On guanylate kinase from Pezizomycotina, the surface covered by this helical minibinder ran from a helix bearing polar and greasy side chains, across a partly aromatic patch, to an arginine-bearing helix and its adjoining loop. All structures and binding effects described here were computed, and none was measured.

Target sequence: MAPTDTSAVERNRAIVISGPSGAGKSTILKRLFEEYPDKFGFSVSHTTRGPRGGEQHGKDYNFVTKEEFLDLVDQKGFIEHAQFGDNHYGTSIKAVNDIAEKGRICILDIEMEGVKQVANHPTFPRPRFLFLSPPSMEVLEQRLRSRATDKEEAILKRLKQAKNEMEFAKSAEAPHDKIVVNDDLDKAYKEAKEFIIGS

Starting binder: MKTIKELVKFFEKQANRMDDKIESLIFQIKMAQYLIEYLEDLIAEVRNSPSLSEEEKKRIVKKYKKDIRFLKKREERLEKKLGEL

Predicted structure:
Amino acid sequence: MAPTDTSAVERNRAIVISGPSGAGKSTILKRLFEEYPDKFGFSVSHTTRGPRGGEQHGKDYNFVTKEEFLDLVDQKGFIEHAQFGDNHYGTSIKAVNDIAEKGRICILDIEMEGVKQVANHPTFPRPRFLFLSPPSMEVLEQRLRSRATDKEEAILKRLKQAKNEMEFAKSAEAPHDKIVVNDDLDKAYKEAKEFIIGS
Amino acid sequence: MKTIKELVKFFEKQANRMDDKIESLIFQIKMAQYLIEYLEDLIAEVRNSPSLSEEEKKRIVKKYKKDIRFLKKREERLEKKLGEL
């Protein structure tokens, strides 16, 4: 059995990032990726796209049918999955570890249920968990309403979801290694950067 | 300060250094999504600014909304390219 390079995985541990809409997660990540080019990545291990240009199943990607992909989703076979166009793309434990072995930090930008699944995964090497929080539900509501891109019903749904996420983040079940409260963006960015990069 | 078009080019150059073309396109799609949300956050900040006039707020918000439309079109084109690989 070929050993995983556990030293590279530990040096470049995957980062699970979560936080409610309006907490500034995208702004912090955009700034981080701007400051540190080539340091981060997203991984793909499975796709419903057909093989092309001499690509081989199992070597380049695991090329699966849509039915097989959805079966894997139902079996919790992916840490993360997404649809782009007509095709599905999923990320396995191995794919995340491969990014770390290349010297990049894999970013897992996932919601609360995904956070729980990753934290409780029996074999996934534990990533580092970061939660980005608004200062309060009141500030979050003000921010969401000030964007004025959503109708009242959508805003209320986002606030309910955000309340659940913040309650989870404070609970005994929460896996978060760091909670960064985004009251001042520059300070929040420095705290997140220090956690993710170490300086 | 980089404009949105400059940021897109900056992230495109990073993506082009990736060996895997799917990885490169997914990175660019993710960056477009993050830039859209970043601009939505900026709109909220502008609307809440105590130092900007209402006329200035409307002008700046209009500019950011134009950038958001540009990014959404870019996201759609990138997703089409990804499906054609």

Each round made replacements in the parent, the best binder up to that point.

## Round 1

Together, p.Lys2Arg, p.Glu23Gln and p.Gly83Ala had a negative predicted effect. Arg2 kept the salt bridge to target Glu34, and Gln23, in helix 2, gained a hydrogen bond to target Ser43. However, Ala83 lost the backbone hydrogen bond to target Arg52, and binder Phe27 and Met31 lost packing on target Phe33 and Phe42, respectively. Those losses may have outweighed the gain.

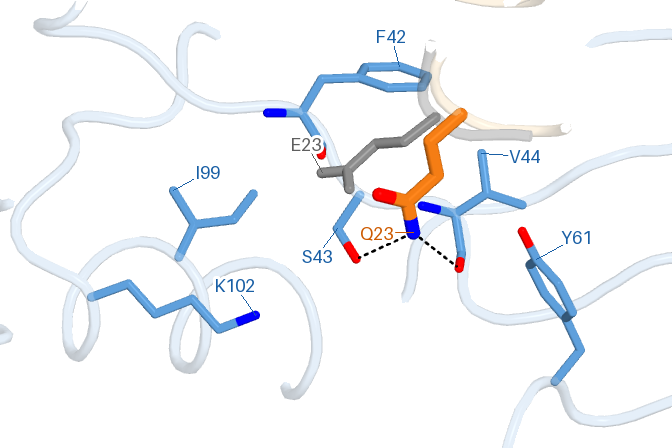
Replacement p.Glu23Gln near target Phe42, Ser43 and Val44, with the old side chain gray, the new one orange and target residues blue. Here and below, any dashes link polar atoms that lie close in one sampled model; the text follows the consensus of the predictions, so the two can differ.

## Round 2

The predicted effect of p.Leu35Pro, p.Arg47Met and p.Glu79Asp was strongly negative, leaving no reliable binding mode. In the parent, Leu35 lay against target Lys30, Arg47 hydrogen-bonded to the backbone of target Ser146 and Arg147, and Glu79 touched target Phe84. Proline within helix 2 was a plausible culprit, since it interrupts helical hydrogen bonding.

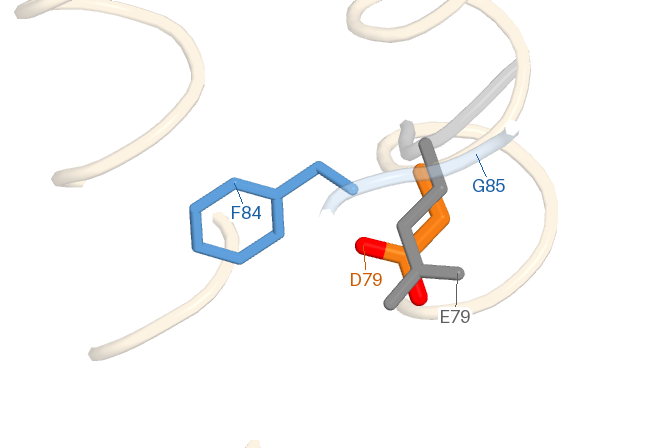
Replacement p.Glu79Asp, laid onto the parent's pose, near target Phe84 and Gly85.

## Round 3

With p.Phe10Trp, p.Asp41Lys and p.Asn48Ile, the predicted effect was sharply negative and the binder's placement uncertain. Phe10 had rested on target Glu34 and Pro37, and Asn48 had hydrogen-bonded to target Ser146. Asp41 had linked target Thr27 and Arg147, so reversing its charge may have replaced attraction with repulsion.

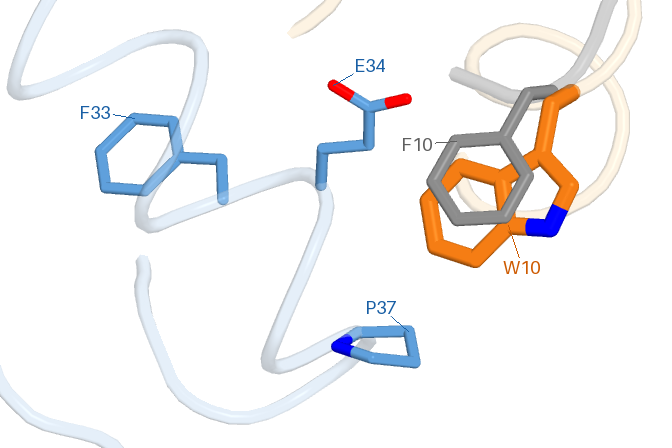
Replacement p.Phe10Trp, laid onto the parent's pose, near target Phe33, Glu34 and Pro37.

## Round 4

Combining p.Phe27Met, p.Glu37Gln and p.Asn48Gln gave a large negative predicted effect, with no dependable pose. The parent's Glu37 and Asn48 had hydrogen-bonded to target Ser26 and Ser146. Its Phe27 had packed against target Phe33 and Phe42, where flexible methionine might substitute poorly for a flat ring.

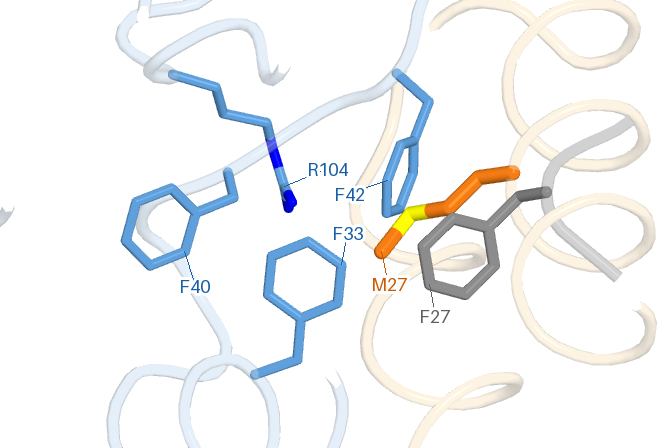
Replacement p.Phe27Met near target Phe33, Phe40, Phe42 and Arg104.

## Round 5

For p.Lys2Arg, p.Met18Ile and p.Asn48Leu, the predicted effect was positive, and this variant became the parent. Arg2 preserved the salt bridge to target Glu34, while Ile18, in a loop, made no lasting contact. Leu48 traded a hydrogen bond to target Ser146 for packing on target Gln142 and Ser146. Covering their carbon atoms may have helped, as may new packing of binder Glu23 on target Val44.

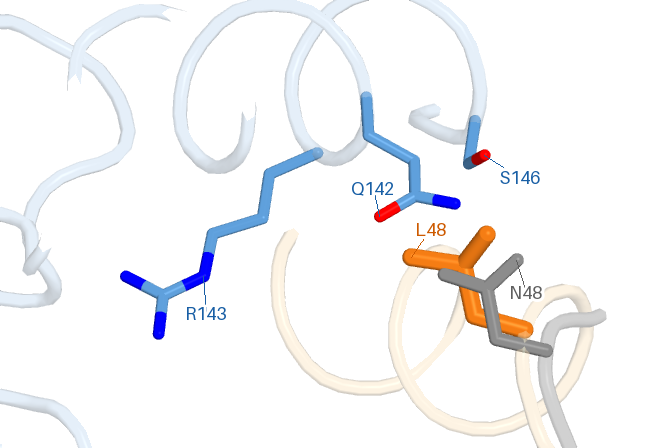
Replacement p.Asn48Leu near target Gln142, Arg143 and Ser146.

## Round 6

Replacements p.Gln14Asn, p.Asp20Lys and p.Asp41Asn produced a negative predicted effect. The shorter Asn14 no longer reached the backbone of target Phe33. Lys20 exchanged a hydrogen bond to target Tyr61 for a salt bridge to target Asp98, but approached the positive target Lys94 and Lys102. Asn41 kept hydrogen bonding without the salt bridge to target Arg147. Poorer charge matching was a possible cause.

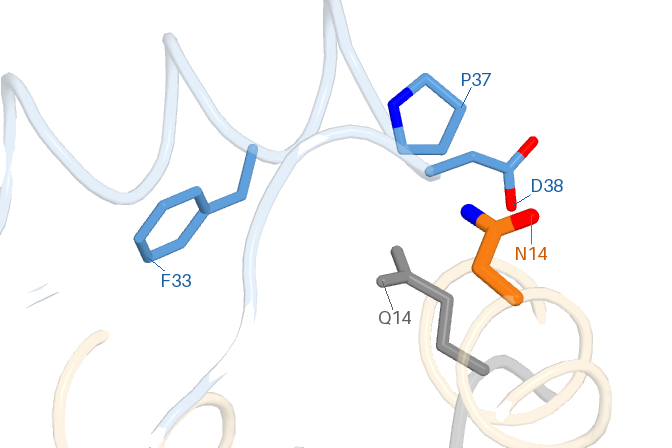
Replacement p.Gln14Asn near target Phe33, Pro37 and Asp38.

## Round 7

The predicted effect of p.Gln14Gly, p.Glu84Gln and p.Leu85Phe was neutral, so the parent stayed. Gly14 gave up the hydrogen bond to target Phe33 and the packing on target Pro37. At the binder's C-terminus, both replaced residues lost backbone hydrogen bonds to target Arg52. These peripheral contacts appeared dispensable.

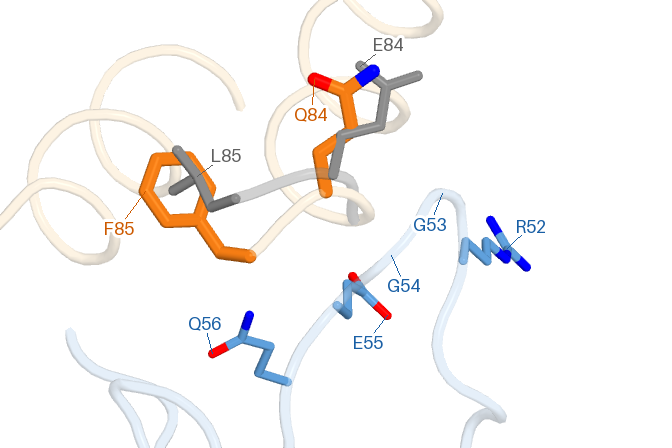
Replacements p.Leu85Phe and p.Glu84Gln near target Arg52 to Gln56, with the old binder laid onto the new pose.

## Round 8

Introducing p.Ile26Phe, p.Met31Leu and p.Glu37Tyr had a strongly negative predicted effect. Phe26 touched target Val44 instead of Tyr89, Leu31 still lay on target Phe33, and Tyr37 lost the hydrogen bond to target Ser26. Other polar contacts also disappeared, suggesting that the bulky new rings disturbed the seating of helix 2.

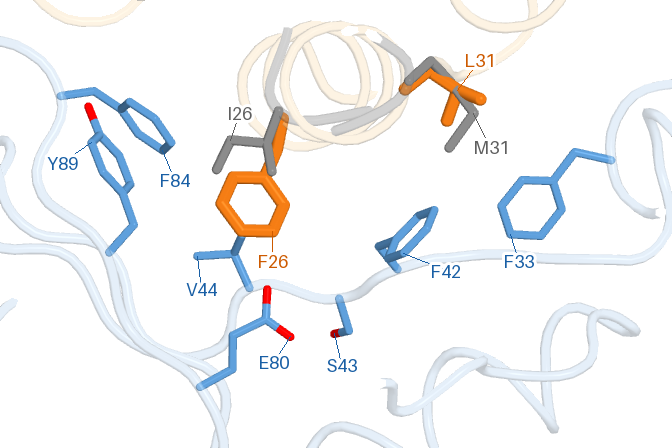
Replacements p.Ile26Phe and p.Met31Leu near target Phe33, Phe42, Val44, Phe84 and Tyr89.

## Round 9

For p.Phe10Trp, p.Glu23Asp and p.Glu40Lys together, the predicted effect was heavily negative. The binder shifted, and Trp10 only grazed target Glu34 and Pro37. The shorter Asp23 paired with target Lys102, leaving target Ser43 and Val44. Lys40 lost the salt bridge to target Arg147 but packed against it and target Thr149. The shift made individual contributions hard to separate.

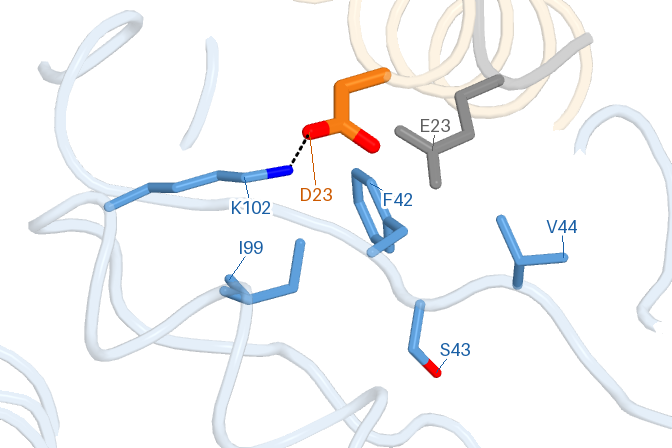
Replacement p.Glu23Asp near target Ser43, Val44 and Lys102.

## Round 10

A large negative predicted effect followed p.Glu23Lys, p.Tyr34His and p.Glu37Ala. Lys23 lost hydrogen bonds to target Ser43 and Val44, and Ala37 scarcely reached target Ser26. Binder Tyr34 had nestled among target Ser26, Leu29 and Phe33 while hydrogen-bonding to target Asp109, whereas His34 only bonded to target Ser26. The smaller, more polar ring probably filled this site poorly.

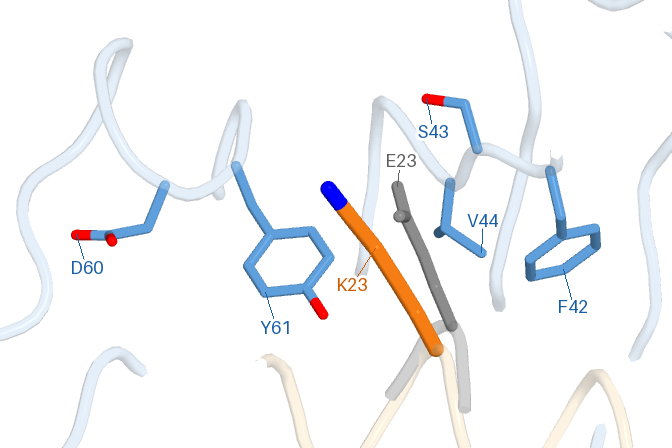
Replacement p.Glu23Lys near target Phe42, Ser43, Val44 and Tyr61.

## Round 11

The set p.Phe10Asn, p.Leu48Tyr and p.Leu85Trp was negative in its predicted effect. Tyr48 retained leucine's packing partners, and the backbone hydrogen bond of binder residue 85 moved from target Arg52 to Arg49. Small, polar Asn10 gave up phenylalanine's packing on target Glu34 and Pro37, which may have loosened helix 1.

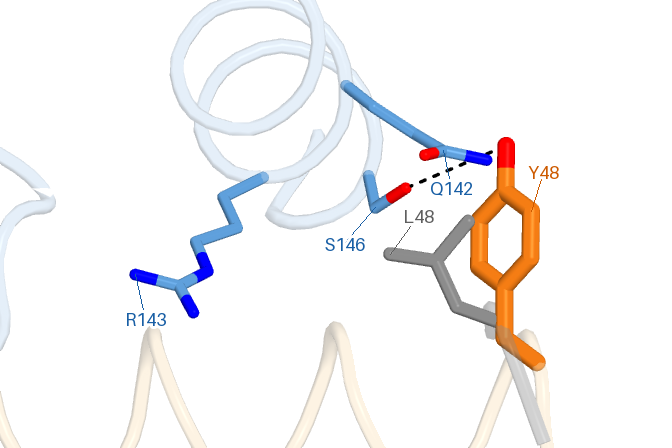
Replacement p.Leu48Tyr near target Gln142, Arg143 and Ser146.

## Round 12

With p.Tyr34Ala, p.Leu35Trp and p.Leu85Tyr, the predicted effect was severely negative, and no trustworthy complex emerged. Alanine removed the ring and hydroxyl that had engaged target Leu29, Phe33 and Asp109, while tryptophan added bulk where Leu35 had met target Lys30. Either seemed likelier to matter than the terminal replacement.

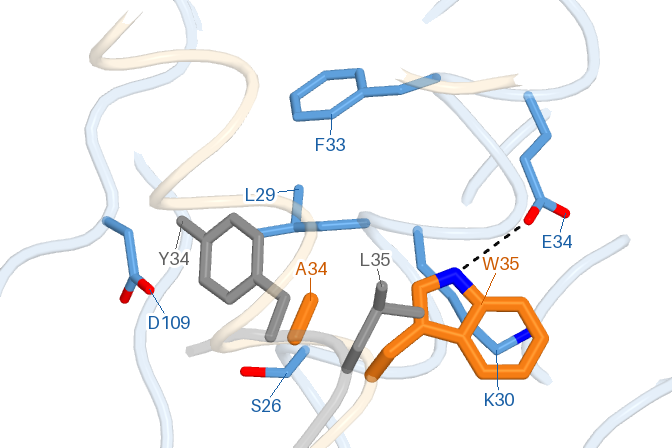
Replacements p.Tyr34Ala and p.Leu35Trp near target Leu29, Lys30, Phe33 and Asp109.

## Round 13

The predicted effect of p.Phe10Lys, p.Lys30Arg and p.Leu48Ser was markedly negative. Binder Arg30 kept the salt bridge to target Glu80 and added packing on target Phe42. Lys10 still touched target Glu34 but not Pro37, and Ser48 was too short to pack on target Gln142 and Ser146. Losing hydrophobic cover at both sites may have been costly.

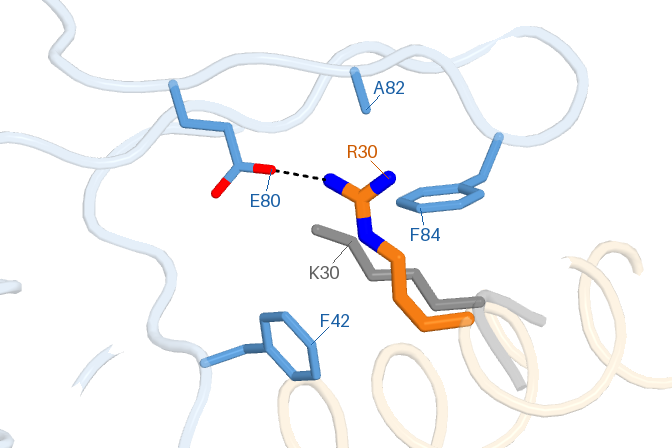
Replacement p.Lys30Arg near target Phe42, Glu80 and Phe84.

## Round 14

Together, p.Glu40Lys, p.Arg47Asn and p.Gly83Ala had a positive predicted effect, giving a new parent. Lys40 again forfeited the salt bridge, packing on target Arg147 and Thr149 despite the nearby positive charges of target Arg147 and Arg158. Asn47 kept the backbone hydrogen bond to target Ser146 but not to Arg147. Ala83 packed on target Arg52, and binder Lys65 gained a hydrogen bond to the backbone of target Ala148.

The new contacts may have offset the repulsion. Both p.Glu40Lys and p.Gly83Ala had appeared in unfavorable combinations, showing how little a grouped result says about one replacement.

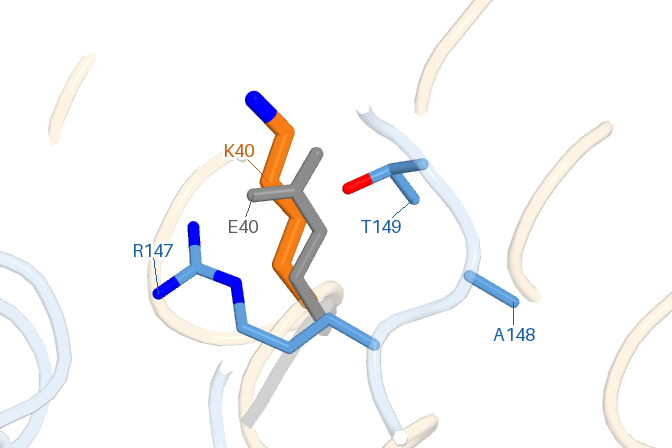
Replacement p.Glu40Lys near target Arg147, Ala148 and Thr149.

## Round 15

Replacements p.Ile18Thr, p.Lys30Val and p.Tyr38His had a negligible predicted effect and were not kept. Thr18 stayed clear of the target, and Val30 lost contact with target Phe42. His38 preserved tyrosine's packing on target Thr27 and Lys30 and added a hydrogen bond to target Thr27, perhaps balancing that loss.

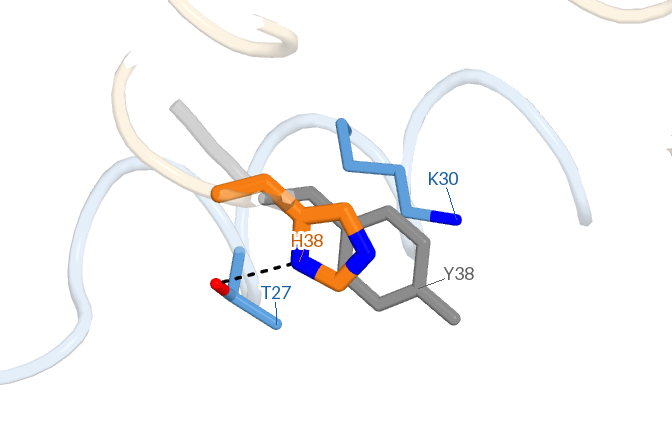
Replacement p.Tyr38His near target Thr27 and Lys30.

## Round 16

For p.Arg2Tyr, p.Gln14Arg and p.Glu23Met, the predicted effect was strongly negative. Tyr2 lost the salt bridge to target Glu34, and Arg14 lost hydrogen bonds to the backbone of target Phe33 and Asp38. Met23 lay on target Phe42 and Ser43, abandoning glutamate's salt bridge to target Lys102. The binder shifted, possibly because those charge pairs had helped to orient it.

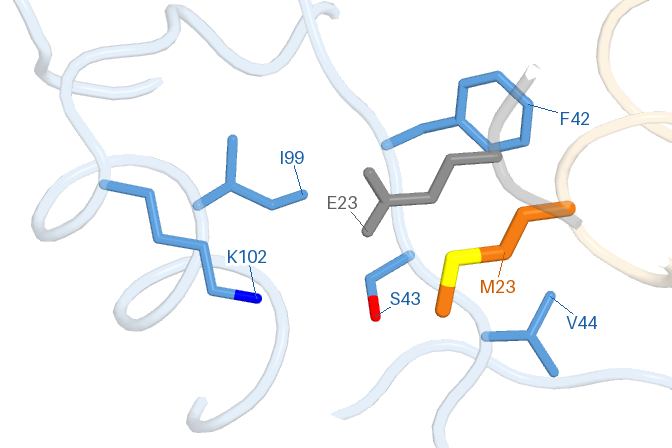
Replacement p.Glu23Met near target Phe42, Ser43, Ile99 and Lys102.

## Round 17

With p.Lys9Glu, p.Ile22Ala and p.Asn47Arg, the predicted effect was neutral, and the parent was retained. Binder position 9 made no steady contact with either charge, and Ala22 still touched target Val44. Arg47 regained the hydrogen bond to the backbone of target Arg147, while binder Lys65 lost its bond to target Ala148, perhaps an even trade.

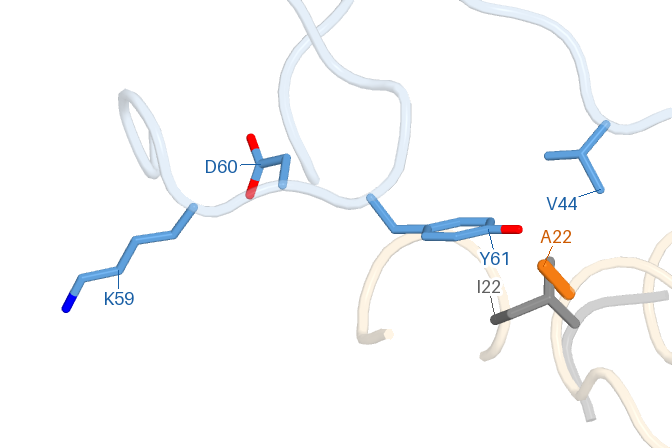
Replacement p.Ile22Ala near target Val44, Asp60 and Tyr61.

## The resulting binder

The best design came from round 14. It carried p.Lys2Arg, p.Met18Ile, p.Glu40Lys, p.Arg47Asn, p.Asn48Leu and p.Gly83Ala, and was predicted to bind better than the start, with a confidently modelled interface.

Final binder: MRTIKELVKFFEKQANRIDDKIESLIFQIKMAQYLIEYLKDLIAEVNLSPSLSEEEKKRIVKKYKKDIRFLKKREERLEKKLAEL

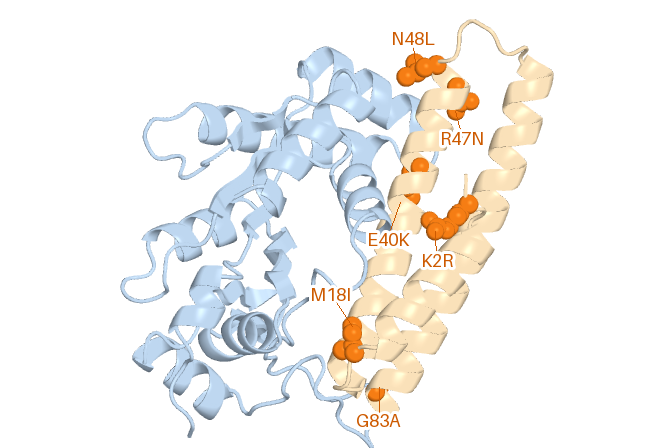
The final complex, with the target pale blue, the binder pale orange and side chains that differ from the start as orange spheres.

## What the predictions favor

No replacement was tested alone, so these preferences remain inferences. The predictions favored a hydrophobic face on helix 2, with binder Phe27, Met31 and Tyr34 covering target Phe33 and Phe42, and the tyrosine hydroxyl reaching target Asp109. Around it they favored leucines at binder positions 35 and 48, against target Lys30 and Gln142 respectively, and binder Phe10 on target Glu34.

Complementary charges framed this packing: binder Arg2 with target Glu34, binder Glu23 with target Lys102, and binder Glu37 and Asp41 with target Arg147. Binder positions 9, 18, 22, 38 and 47 and the C-terminus appeared more tolerant.

The predictions argued against proline or extra bulk in the middle of helix 2, shrinking binder Tyr34, removing the charge of binder Asp41, and replacing binder Phe10, Glu23 or Glu37, since every combination containing such a change fared worse.